# Minibinder design against a Shewanella DUF3630 family protein

Target, a DUF3630 family protein from Shewanella: MPAQLSLNSLEYQAEQQVIAFTAAVDYDSFSSFAERLCQALDCRVIEKQWGADRHQWLLDFEDTYLELHYEDYGQVSWLTAKSHHPQSAEVLVFLLGLMRPYLQAKRSLS

Starting binder: QRFTITVEPSEDEGDEDYFFEVFLEFIRKLIENGASPETVKSMIDFFSKMYVKRLKRLAERQQ

The predicted pose of the binder on its target:
């Protein structure tokens, strides 16, 4: 069934200005998940980069450039601003609110 | 600024009420960490502007 946009954890870390999250994704499925996430957040995908064990996407949200990251060793993801400017934290917290509906309660690990 | 907002799950998918709870928690954290009234006002103005833009885009998609 299509539970493609489902998060297992979600938080904002103010010191680092990052949204850290986890989902039931791996290196191969991240791209499909990330496309759905970008659609839900109204983010435009500008560029996709990847390495042996990670993904990095450059996004545009309301003229703020963001980076979406995935790292396979921990199967963790995070979203951060590409440059430090006054609106970065505000944008990230706004997106955090938009992501909240996809966070699953009492999810069993598989 | 040194704080973390750990998000709690929503019982209803797409529930807009929980959206504003995240924003209010952020504002509360900023105040607890010494944010000036001017900083708080700037954040509220930005959030309001962004939220209105999103509502307009959603309305346009349904036309």

All structures and outcomes here are computed predictions, untested by experiment.

## The binder's strand and the target's Y12 and A14

The first variant combines F3L in the binder's strand with S42T in its second helix, and comes out far behind the starting design in the prediction. F3 originally rests against the target's Y12 and A14 and pairs its backbone with A14, while S42 only grazes the target's E90. The variant cannot be placed reliably on the target, so its new contacts are unknown and neither change can be blamed alone.

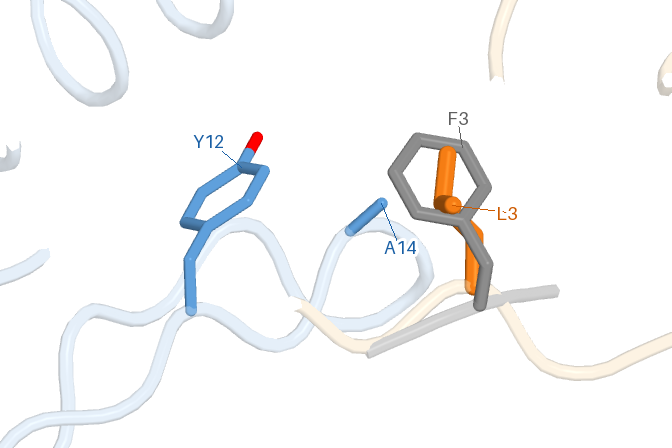
F3L, with the old side chain in gray, the new one in orange, and target residues Y12 and A14 in blue. The close-ups each come from a single predicted structure, whose polar contacts are dashed; the text follows the consensus of the predictions, so the two can differ.

Pairing F3L with I5V, also in the strand, is predicted to diminish binding greatly. I5 hydrogen-bonds to the backbone of the target's Y12 and lies against Y12 and L96. Both changes shrink hydrophobic side chains, and again no dependable binding arrangement emerges. Since both variants share F3L, the aromatic ring may matter, but that change is never tested alone.

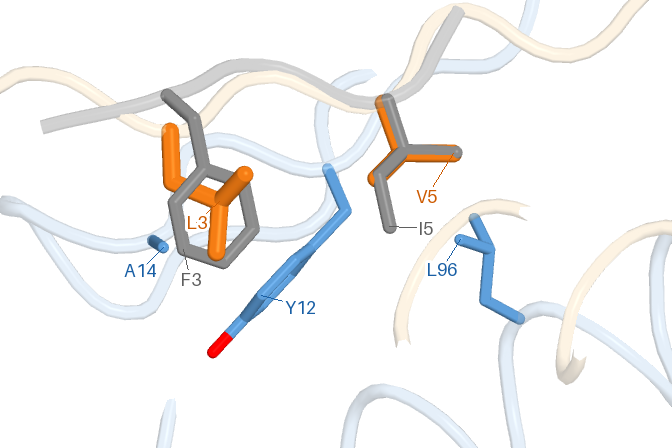
F3L and I5V beside target residues Y12, A14 and L96.

## The first helix, the loop and the strand

F19A, in the binder's first helix, is predicted to be harmless but no improvement, so the starting design remains the incumbent. F19 covers the target's F94, G97 and L98, whereas alanine reaches only G97. Side-chain contacts with the target's Y12, L96 and Q87 also disappear elsewhere. The contacts do not explain why these losses cost so little.

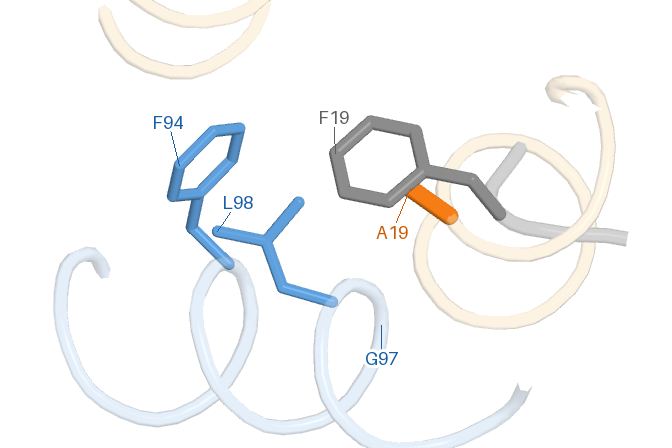
F19A with target residues F94, G97 and L98.

Together, the loop changes E8Q and G14I are computed to be neutral. Binder position 8 hydrogen-bonds to the target's R100 through its backbone, which glutamine does just as glutamate does. G14's faint touch on the target's P101 is gone with isoleucine, while the binder's D15 comes to rest on that proline.

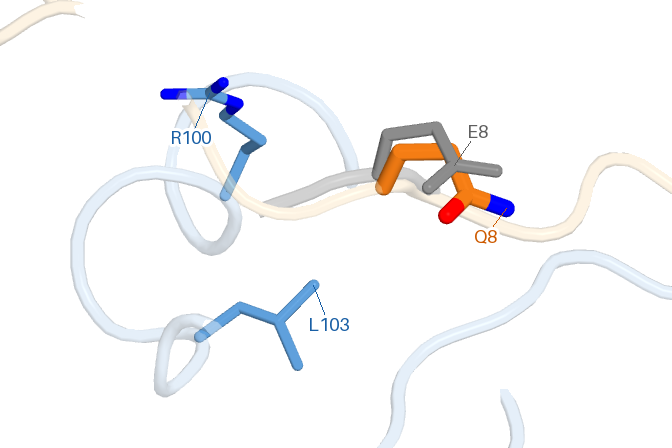
E8Q near target residues R100 and L103.

The strand change T6Q comes out level with the incumbent in the prediction. Threonine only brushes the target's L10 and E11, and the longer glutamine forms a hydrogen bond to E11. Such a bond may gain little because it replaces bonds to water.

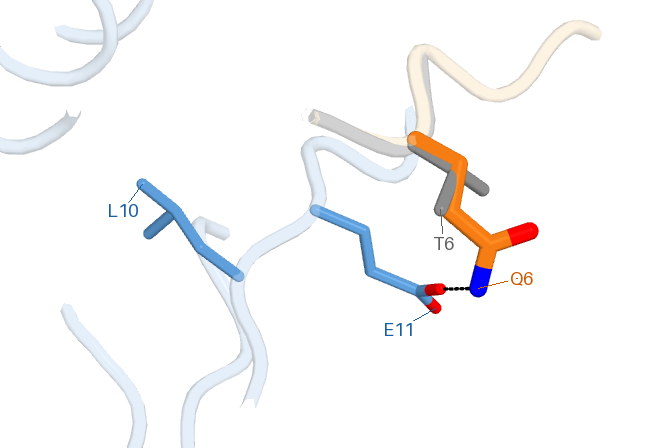
T6Q alongside target residues L10 and E11.

E13D, in the loop, leaves predicted binding about the same. Glutamate makes marginal contact with the target's P101 and Y102, and the shorter aspartate has no lasting partner. The binder's F46 also loses touch with the target's Q87. These contacts appear to contribute little.

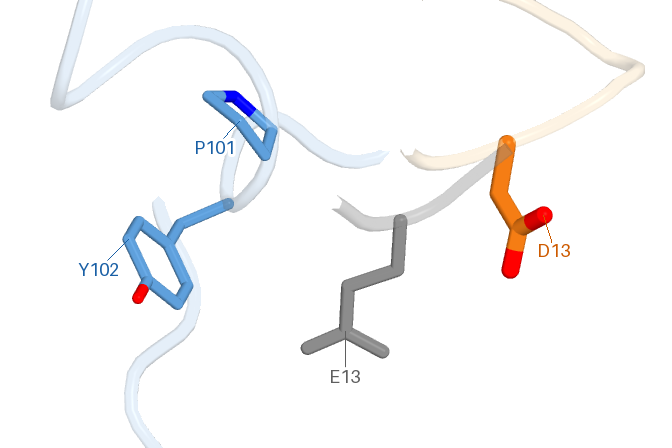
E13D with target residues P101 and Y102.

## The second helix and the target's F94

Changing the second helix with M50F and Y51D is computed to be strongly unfavorable, and the starting design stays. M50 sits against the target's F61, E62 and F94, and Y51 skims F94. The variant's placement is too uncertain to show new contacts. A rigid ring may fit poorly where flexible methionine lies, or aspartate may bring a charge too close to a hydrophobic surface; the pair does not separate these possibilities.

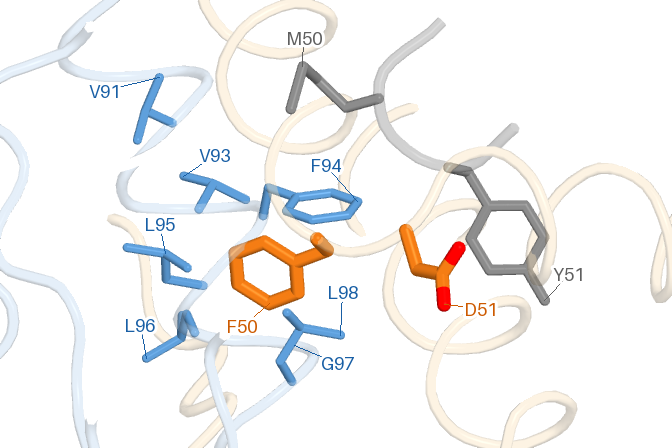
M50F and Y51D, overlaid on the earlier design's pose, with target residues including V91, F94 and L98.

## Around the target's R100 and P101

Y18Q, in the first helix, is predicted to boost binding greatly, and this variant becomes the incumbent. Tyrosine lies against the target's R100 and hydrogen-bonds to it through the binder backbone. Glutamine keeps both interactions and also meets the target's P101.

Elsewhere, the binder's T6 gains a hydrogen bond to the target's E11, and the binder's E11 and D15 reach the target's A105 and P101, respectively. The binder's M50 leaves the target's F61. One reading is that a slimmer, flexible polar side chain lets the helix and loop settle more closely onto the target.

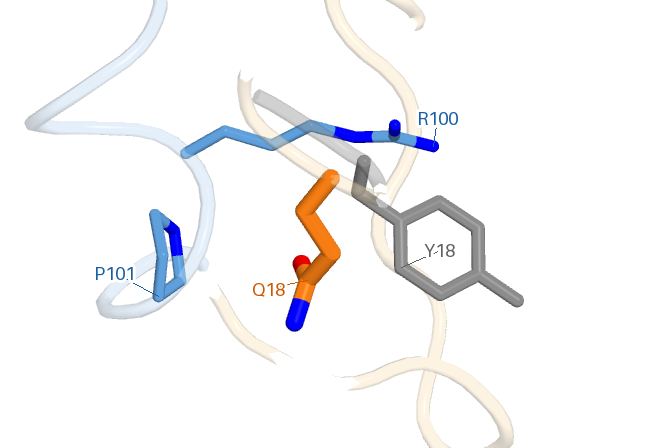
Y18Q next to target residues R100 and P101.

Adding V7L in the strand and F26Y in the first helix is computed to be favorable, and both join Y18Q in the incumbent. Like valine, L7 pairs its backbone with the target's L10 and contacts L10, L96 and R100, though it no longer meets L103. Y26 rests on the target's V93 as phenylalanine does.

The binder's T6 and M50 gain contact with the target's E11 and F61, respectively, while its F3, I5 and E11 lose side-chain contact with the target's Y12, L96 and A105. Leucine may fill its hydrophobic site more fully, but neither change can be credited separately.

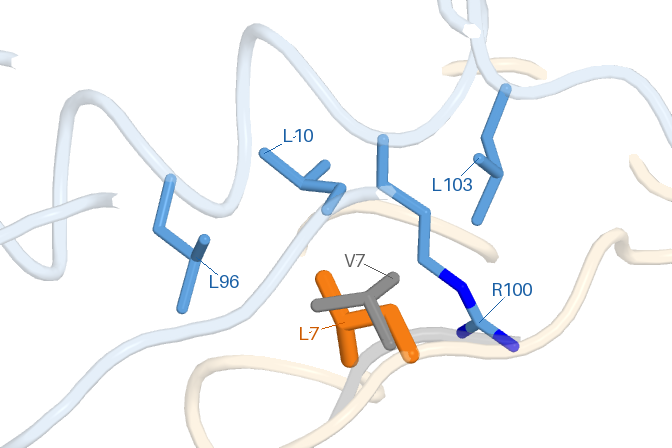
V7L among target residues L10, L96, R100 and L103.

## The target's E90–F94 surface and the strand's flanks

F47L, in the second helix, is predicted to be harmless without being helpful, and is not kept. In the incumbent, F47 spans the target's E90, V93 and F94; leucine touches only F94. A hydrophobic contact with that ring may be all this position needs.

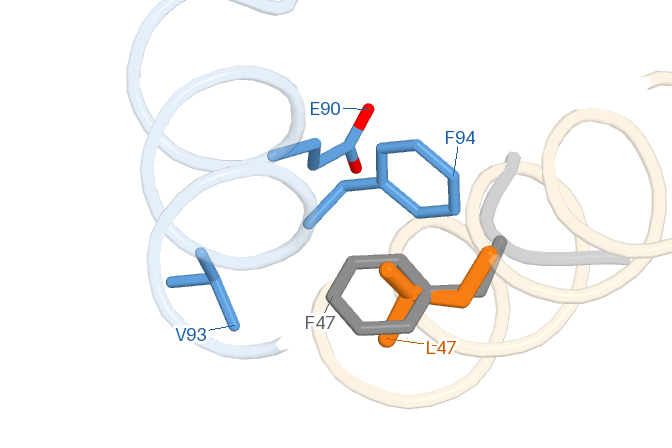
F47L facing target residues E90, V93 and F94.

With T4E in the strand and P9T in the following loop, the design comes out behind in the prediction. T4 lies against the target's E11, whereas glutamate contacts the target's Q13 and puts a negative charge close to E11. The binder's T6 also loses its hydrogen bond and other contact with E11. T9 keeps proline's contacts with the target's L103, Q104 and A105. Charge repulsion is a plausible cause, although losing proline's rigidity could contribute too.

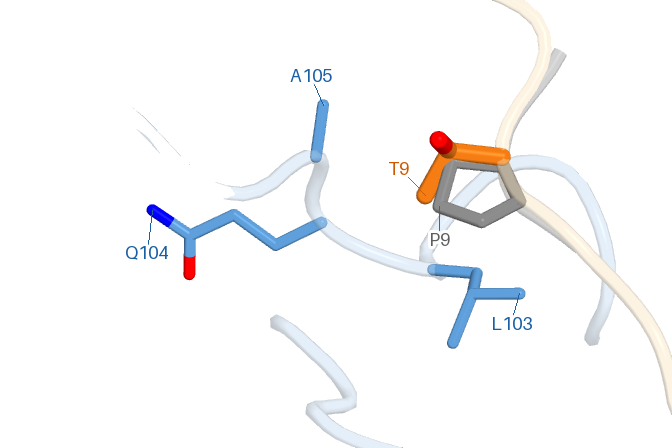
P9T with target residues L103, Q104 and A105.

The second-helix change M43K is computed to be neutral. Lysine preserves methionine's contact with the target's E90 and adds a salt bridge to it. Among other shifts, the binder's Y26 also hydrogen-bonds to E90. The cost of stripping water from the charged groups may cancel these gains, and M43 stays.

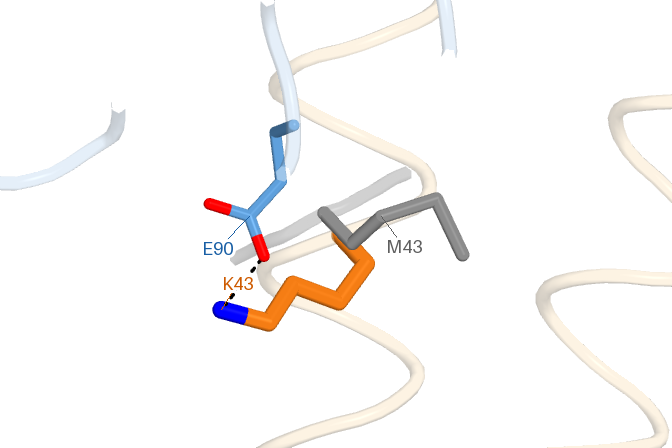
M43K beside target residue E90.

## Along the target's F94–L98 stretch

F19T, in the first helix, makes no appreciable difference to predicted binding. Threonine gives up the ring's contacts with the target's F94 and L98, but stays on G97 and hydrogen-bonds to its backbone. The binder's F23 now reaches the target's F94. Taken with F19A, this suggests that position 19 does not need a large side chain.

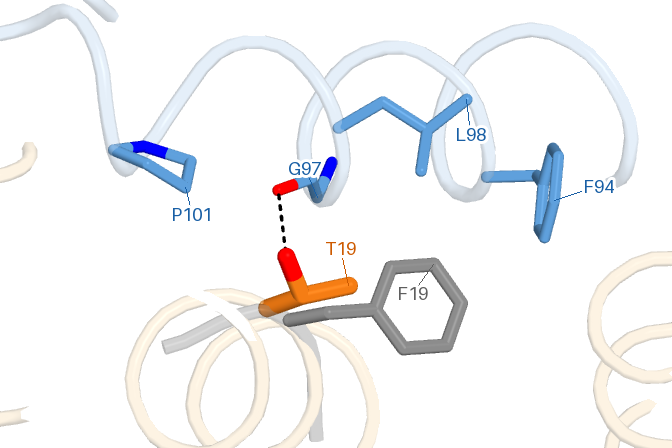
F19T near target residues F94, G97, L98 and P101.

A variant with the loop change A35V plus F47L comes out even with the incumbent in the prediction. Neither alanine nor valine at binder position 35 keeps contact with the target. L47 again retains the target's F94 while giving up E90 and V93, consistent with F47L alone.

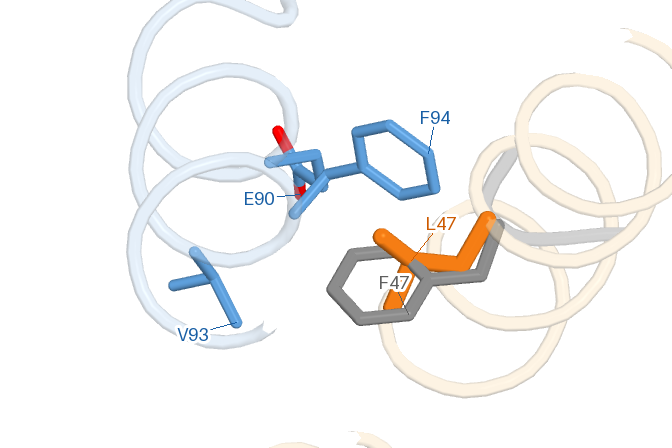
F47L with target residues E90, V93 and F94.

## Beside the target's E11 and R100

In the strand, T6I is computed to be neither favorable nor unfavorable, and is not carried forward. Isoleucine still lies against the target's E11 but cannot make threonine's hydrogen bond. As with T6Q, a side-chain hydrogen bond here seems to be worth little.

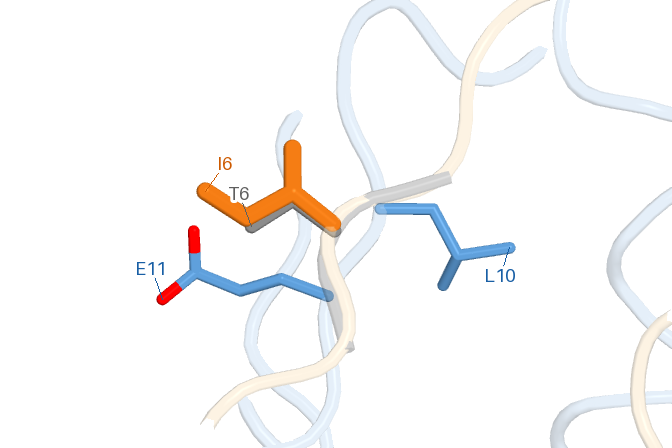
T6I alongside target residues L10 and E11.

Q18I, in the first helix, is predicted to be harmful, so glutamine stays. Both side chains meet the target's R100 and P101, leaving the difference unexplained by the contacts. Since glutamine also outperforms tyrosine, the site may prefer a flexible polar side chain to a bulky ring or a branched hydrophobic group.

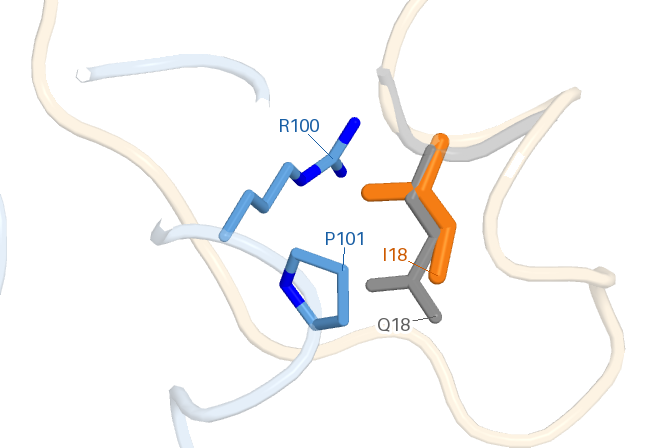
Q18I next to target residues R100 and P101.

## The whole interface

The best design carries V7L, Y18Q and F26Y. It comes out far ahead of the start in the prediction, and its interface is modelled with confidence.

Final binder: QRFTITLEPSEDEGDEDQFFEVFLEYIRKLIENGASPETVKSMIDFFSKMYVKRLKRLAERQQ

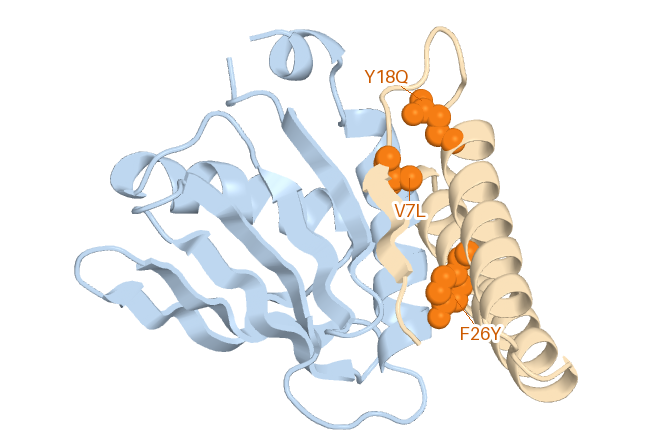
The final complex, with the target in pale blue, the binder in pale orange, and the side chains changed by V7L, Y18Q and F26Y as orange spheres.

The predictions favor a binder strand whose positions 3, 5 and 7 pair with the backbone of the target's A14, Y12 and L10 and carry sizeable hydrophobic side chains. In the first helix, the clearest preference is glutamine at 18, against the target's R100 and P101, with the binder's E21 forming a salt bridge to R100. L7 and Y26 are favored as a pair.

The second helix lays hydrophobic F46, F47 and M50 over the target's V91, V93, F94 and F61. Its K53, R54, R57 and R61 form salt bridges with the target's acidic D42 and E62, although no variant tests them. Binder positions 6, 19, 43 and 47 tolerate the substitutions tried, and added polar bonds at 6, 19 and 43 bring no predicted gain.

The predictions disfavor tyrosine or isoleucine at binder position 18. On the weaker evidence of paired changes, they also argue against shrinking F3 and I5, placing an acid at 4 beside the target's E11 while replacing P9, and combining a ring at 50 with an acid at 51 near the target's F94.